Client: How does a binder grip a site where greasy methionine and phenylalanine side chains lie among charged arginines, aspartates and glutamates? My target is thiamine diphosphokinase from Bacillota, and my binder is a 63-residue minibinder.

Target: MKCVIMANGEYGRIDLYHHLFSNADVVLCADGGANYAFAMGVVPSMIIGDLDSIRPEVREYFTAKQVEMRKYPRRKDYTDTQLALSIANRFDADEIVLLGTLGKRLDHTLANIFSGLEMARQGIRIMHYSPECVVYLVTKNIVFEGCQGDLVSVLALSEEAQGVYEKGFEYQVEDIVMNLENPYGISNVLTAKSGEVSVKKGVLAVFHYPQEISSPFTE

Starting binder: MTLEERAKRTKEALARAQALVGKYRDKIHSDADVRAVPRKAKERGINLVDAYTLAEQALEEKQ

Co-folded model of the target and the binder:
Amino acid sequence: MKCVIMANGEYGRIDLYHHLFSNADVVLCADGGANYAFAMGVVPSMIIGDLDSIRPEVREYFTAKQVEMRKYPRRKDYTDTQLALSIANRFDADEIVLLGTLGKRLDHTLANIFSGLEMARQGIRIMHYSPECVVYLVTKNIVFEGCQGDLVSVLALSEEAQGVYEKGFEYQVEDIVMNLENPYGISNVLTAKSGEVSVKKGVLAVFHYPQEISSPFTE
Amino acid sequence: MTLEERAKRTKEALARAQALVGKYRDKIHSDADVRAVPRKAKERGINLVDAYTLAEQALEEKQ
């Protein structure tokens, strides 16, 4: 079960997202994320949130398409990203792609990345996609495709990450311990068309900066 | 496709979801039971949002 979540953040060029929807089972729009789905020609499965940021013409269009719209009151203890993730879980998603969650507001970006940690620990594959940067939450391993020379950074998102391996990179990393508070040596470079990052215990964020746009998941 | 044809297909899709959830309604007691329904709907080509919505309603009726 693959779920794509469209948040109301920054997308840049909207023509660079179409490949993410071809095998999606569920498309969830959080609030004004529906405006971006409309601009892309994507019909969501469901639109959720307080529904105040949706342009009138977009709301009318998706209403005519009989798209389910679910109004949730604003909550001080939940973000729109957390709400969308909880609904994706109820659809029994095992793969979640988040769009519009990486942007100039670093506090929002960090909060969005952190919101997926519990689900990632449960074995759900979580990825934040933008054309310029892809972020994977890794609790076991990730294998992804790219180009030789692509920059990749690895950060611990748990106090400690044990048994970290990085294969297919300029700097070989074998069975190291990474710490949340000591992020030295985080940067690496792809030397092949694919790379593998794994961890035995803990959680990693893997940041891939593609020089060319590619598919977010490779197995 | 005409508006009438679209309305018929929508009604038929909802009816398939109602039949699926109806078979399991008495067995829906927890969030785990709700999560099982979209998986079954996918296997049968049933509308996922309709199946999810009906399963959520069945859970709410028991709480």

Consultant: It has to cover nonpolar surface without stranding charges away from water. All structures and outcomes here come from computer prediction, with no binding measured. Initially, binder helices 3 and 4 make most of the contacts, around target Arg90 and Phe91. Each step is compared with the template, the best design so far.

Client: What does Thr53→Glu do in the binder?

Consultant: It is expected to reduce affinity greatly. Thr53, on helix 4, hydrogen-bonds to target Arg70 and rests against it. Glutamate might seem a natural partner for arginine, but the variant has no reliable placement. Repulsion from nearby target Glu68 is one possible cause.

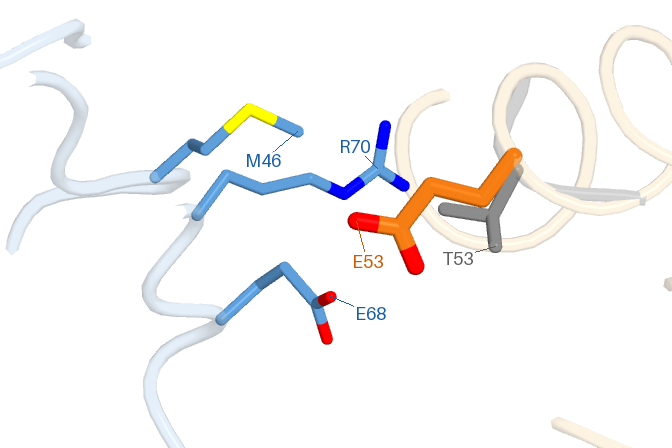
Thr53→Glu overlaid on the template's pose near target Met46, Glu68 and Arg70, with the old side chain gray, the new one orange and target residues blue. The close-ups each come from a single predicted structure, whose polar contacts are dashed; the text counts only contacts that most of the models share.

Client: And Val34→Asp?

Consultant: That ranks far worse. Val34, on helix 3, only grazes target Arg90, and with aspartate no convincing complex emerges. Aspartate is a poor helix former and costly to shield from water, which may outweigh any attraction to arginine.

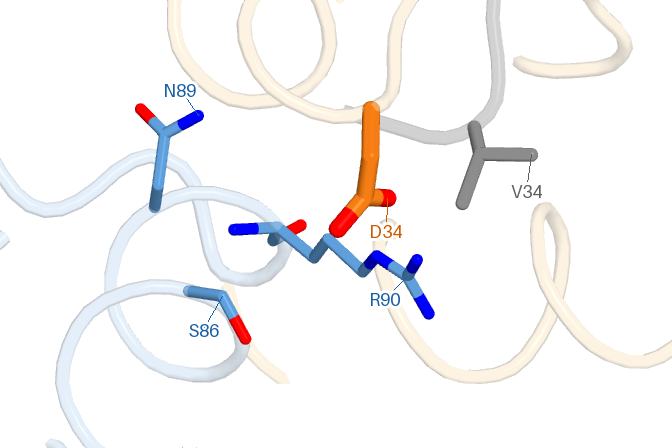
Val34→Asp overlaid on the template's pose near target Ser86, Asn89 and Arg90.

Client: What about Val34→Ile?

Consultant: It is predicted to bind more tightly and becomes the template. With one more carbon, isoleucine settles against target Arg90, probably using the nonpolar stem of that side chain. Binder Val49 also gains contact with target Met46.

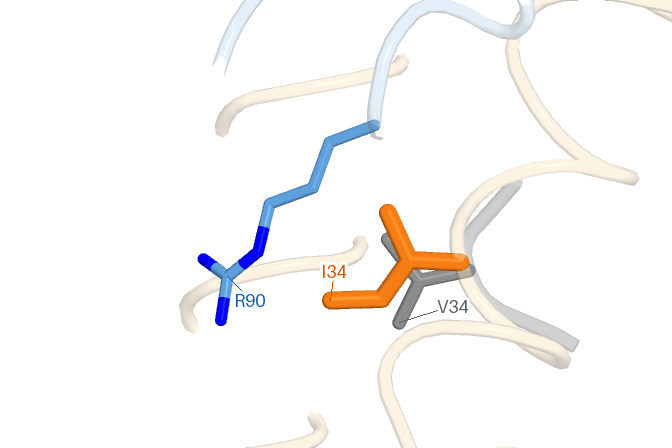
Val34→Ile beside target Arg90.

Client: How does Arg35→Asn/Pro38→Trp fare?

Consultant: It is a much poorer predicted binder. On helix 3, Arg35 lies against target Asn89, Arg90 and Asp92, and Pro38 against target Phe91. The variant cannot be placed with confidence. Lost reach at 35 or excess bulk at 38 could be responsible.

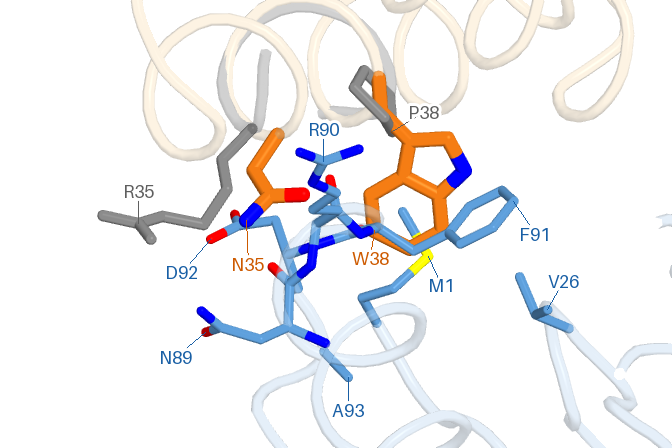
Arg35→Asn/Pro38→Trp overlaid on the template's pose near target Asn89, Arg90, Phe91 and Asp92.

Client: And Asp31→Gln/Tyr52→Ile?

Consultant: The pair is expected to hurt badly. Binder Asp31 forms a salt bridge with target Arg90, while Tyr52 on helix 4 covers target Met46, Arg90 and Phe91. Removing the charge and the ring together leaves no dependable pose, and their effects cannot be separated.

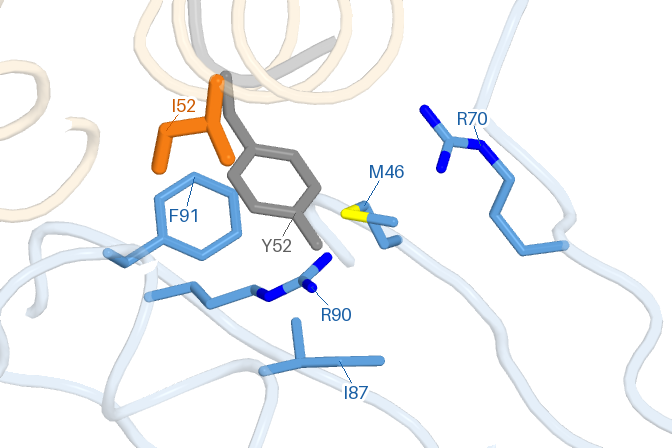
Tyr52→Ile overlaid on the template's pose near target Met46, Arg90 and Phe91.

Client: What about Tyr52→Leu alone?

Consultant: It ranks far worse, with no trustworthy docking. Leucine remains hydrophobic, but this template may depend on the broader ring to span target Met46, Arg90 and Phe91.

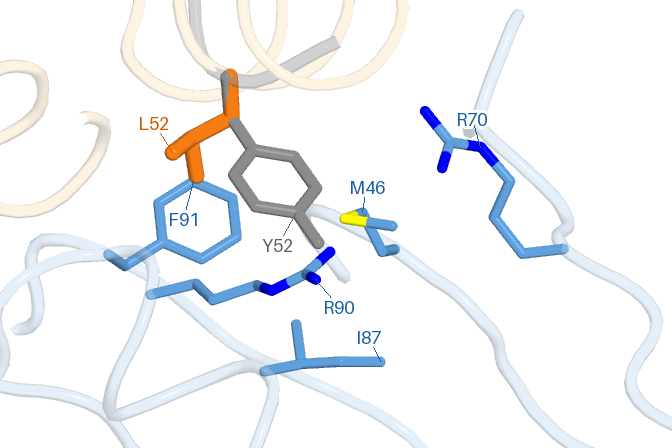
Tyr52→Leu overlaid on the template's pose near target Met46, Arg90 and Phe91.

Client: And Tyr52→Asp?

Consultant: It is predicted to bind far more weakly. Its placement is uncertain too, but a short, charged side chain seems ill suited to the nonpolar surface of target Met46 and Phe91. The template keeps tyrosine.

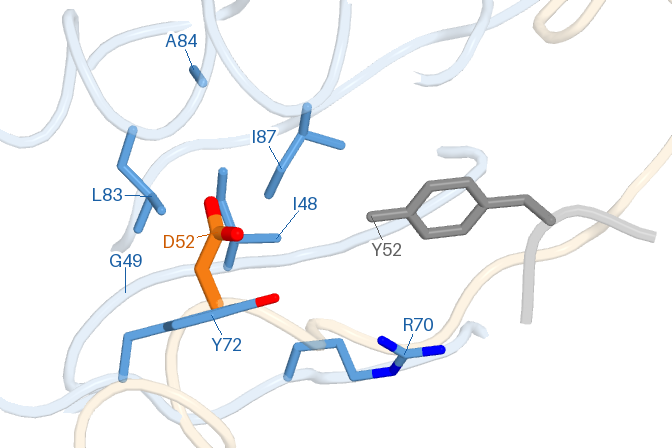
Tyr52→Asp overlaid on the template's pose near target Arg70, Tyr72 and Ile87.

Client: What does Pro38→Ser do?

Consultant: It is expected to enhance affinity greatly, and it is carried forward. Serine retains the contact with target Phe91 and adds a hydrogen bond to the backbone of target Arg90, which proline cannot donate. Removing proline may also steady helix 3.

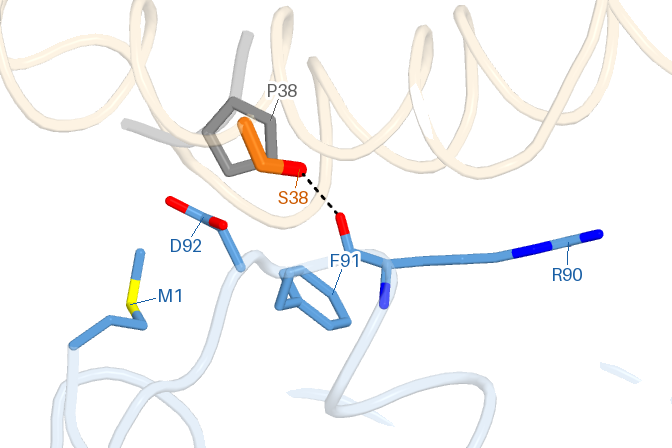
Pro38→Ser beside target Met1, Arg90, Phe91 and Asp92.

Client: How about Thr53→Ile/Lys62→Asn?

Consultant: This is a better predicted binder and the new template. Binder Thr53 by now only brushes target Glu68 and Arg70, whereas isoleucine lies against both, plausibly along their carbon stems. Binder position 62 has no lasting contact before or after, so Ile53 is the likelier contributor, though this step does not isolate it.

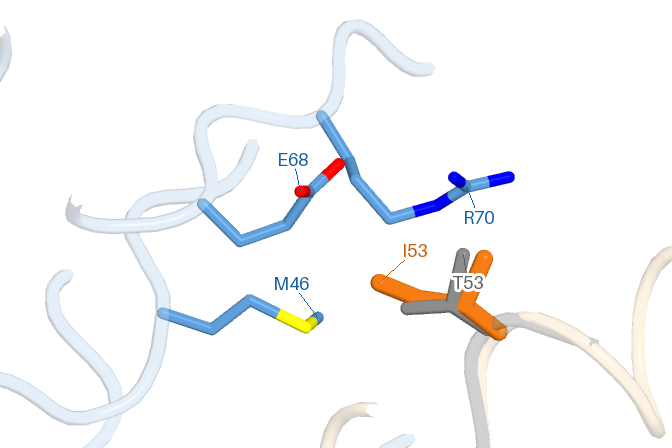
Thr53→Ile beside target Met46, Glu68 and Arg70.

Client: And Lys11→Pro/Tyr52→Leu?

Consultant: The pair ranks better, and both replacements are kept. Binder position 11 makes no stable target contact either way. Leu52 holds target Arg90 and Phe91 but gives up tyrosine's contacts with target Met46 and Ile87 and its hydrogen bond to target Tyr72. Binder Asp31, Ile53 and Glu56 also lose some contact.

Meanwhile, the start of the binder chain engages: Glu4 and Arg9 form salt bridges with target Lys65 and Glu68, respectively, and Arg6 hydrogen-bonds to the backbone of target Ala24. Proline may redirect that segment. Since leucine alone ranks far worse on the earlier template, its effect appears to depend on context, perhaps Pro11, Ser38 or Ile53.

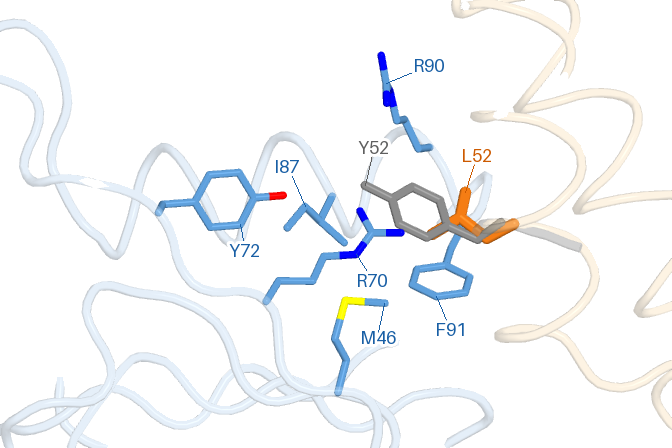
Tyr52→Leu beside target Met46, Tyr72, Ile87, Arg90 and Phe91.

Client: What happens with Glu4→Leu/Val49→Lys?

Consultant: It is expected to reduce affinity sharply. Binder position 4 trades its salt bridge with target Lys65 for contact with target Val26 and Ser45. Position 49 keeps target Glu68 but shifts from Ser45 to Met46. Although some contacts return elsewhere, binder Lys42 loses target Met1 and Asp25, salt bridge included. The lost charge pairs may explain the result, but neither replacement can be singled out.

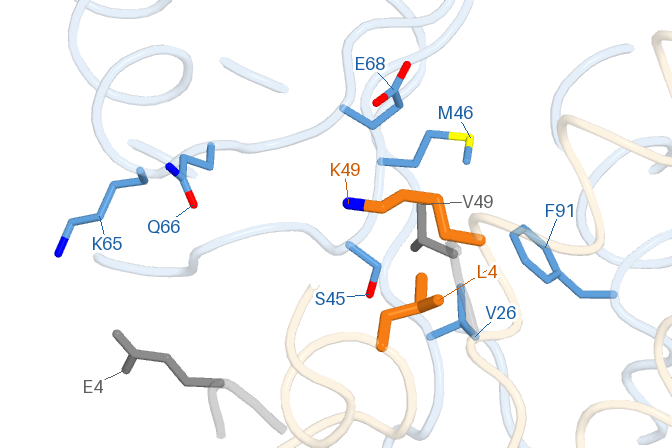
Glu4→Leu/Val49→Lys beside target Val26, Ser45, Met46, Lys65 and Glu68.

Client: And Arg6→Phe?

Consultant: That is a far poorer predicted binder. On helix 1, the ring leans on target Asp25 but cannot replace arginine's hydrogen bond to the backbone of target Ala24. This acidic edge probably prefers a positive hydrogen-bond donor.

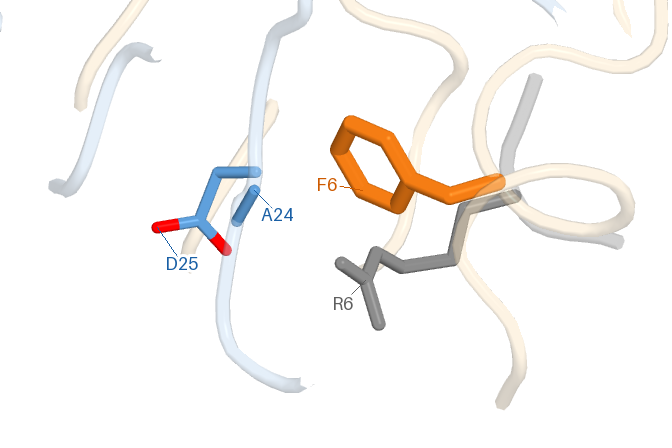
Arg6→Phe beside target Ala24 and Asp25.

Client: What about Arg6→Lys/Glu60→Lys?

Consultant: Predicted affinity is essentially unchanged, so the template stays. Lys6 preserves the bond to target Ala24 and adds a salt bridge with target Asp25, which fits a preference for a donor here. Binder position 60 makes no persistent contact with either charge.

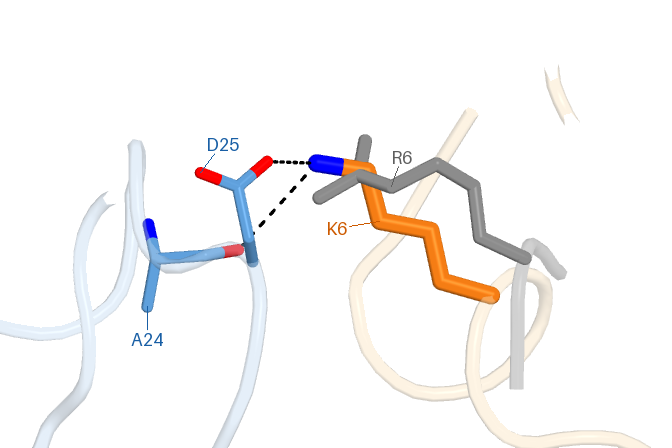
Arg6→Lys beside target Ala24 and Asp25.

Client: And Leu59→Phe?

Consultant: It ranks about the same and is not kept. Either side chain on helix 4 merely skims target Arg90, so the larger ring apparently finds little extra surface to cover.

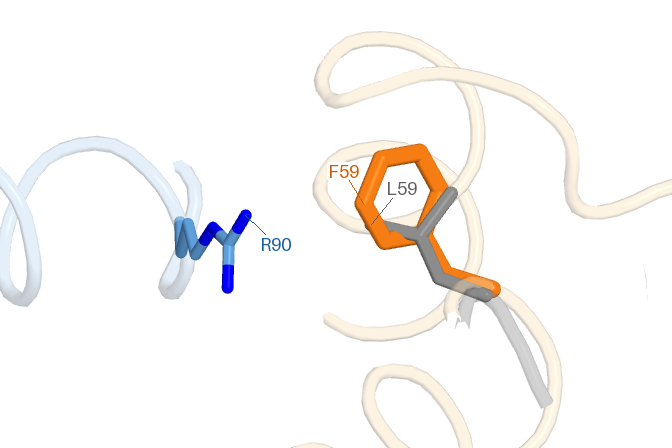
Leu59→Phe beside target Arg90.

Client: How does Leu3→Val/Arg35→Asn do?

Consultant: It is predicted to bind more weakly. Binder position 3 keeps target Val27 and exchanges Asp25 for Ala24. Asn35 reaches only target Asp92, losing Asn89 and Arg90. That shorter reach is a plausible cause, although Val3 may share the blame.

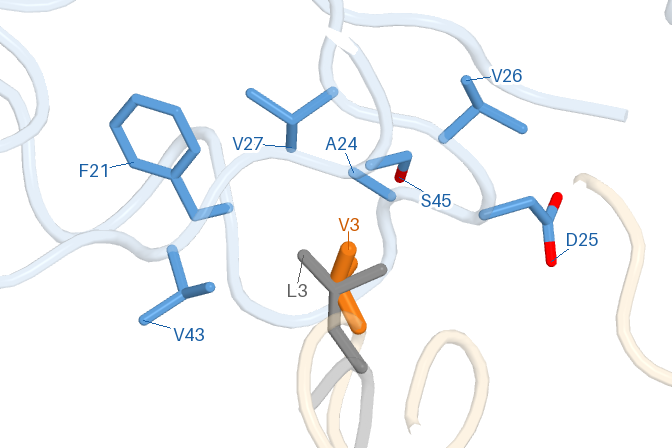
Leu3→Val beside target Ala24, Asp25 and Val27.

Client: And Ile34→Val/Arg35→Pro?

Consultant: This is expected to hurt greatly. Val34 scarcely reaches target Arg90, and Pro35 keeps target Arg90 and Asp92 but loses Asn89. Binder Val49 gains target Phe91, evidently without compensating. Valine already ranks below isoleucine in the starting background, and proline may additionally strain helix 3.

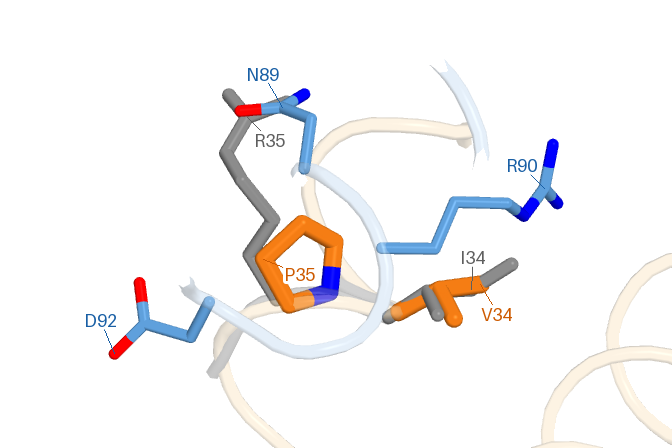
Ile34→Val/Arg35→Pro beside target Asn89, Arg90 and Asp92.

Client: Which design ranks highest overall?

Consultant: The one carrying Lys11→Pro/Val34→Ile/Pro38→Ser/Tyr52→Leu/Thr53→Ile/Lys62→Asn. It ranks far better than the start, and its interface is predicted with confidence.

Its sequence: MTLEERAKRTPEALARAQALVGKYRDKIHSDADIRAVSRKAKERGINLVDALILAEQALEENQ

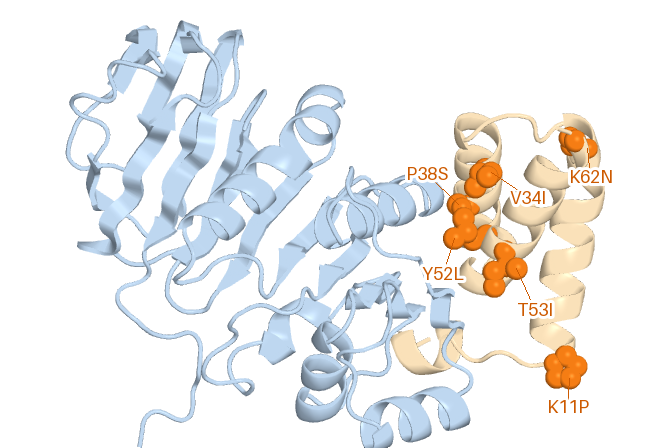
The whole final complex, with the target pale blue, the binder pale orange and side chains that differ from the start as orange spheres.

Client: So what does this target want from a binder?

Consultant: The predictions favor surrounding target Arg90 and Phe91 with nonpolar contact and well-placed polar groups. On binder helix 3, that means isoleucine at 34, a small hydrogen-bond donor such as serine at 38, and probably a long arginine at 35. Helix 4 supplies hydrophobic Leu48, Val49, Leu52 and Ile53, although leucine at 52 is favored only alongside other replacements.

Around that center, the models pair opposite charges: binder Asp31 and Glu56 with target Arg90, binder Arg39 with target Asp92, and binder Lys42 with target Asp25. Binder Glu4 and Arg9 extend this pairing, while position 6 suits arginine or lysine directed at the target backbone.

The predictions argue against acidic side chains at binder positions 34, 52 and 53, and phenylalanine at 6. With less certainty, because the replacements come in pairs, they also discourage shortening 35, adding great bulk at 38, and combining a lost charge at 4 with lysine at 49.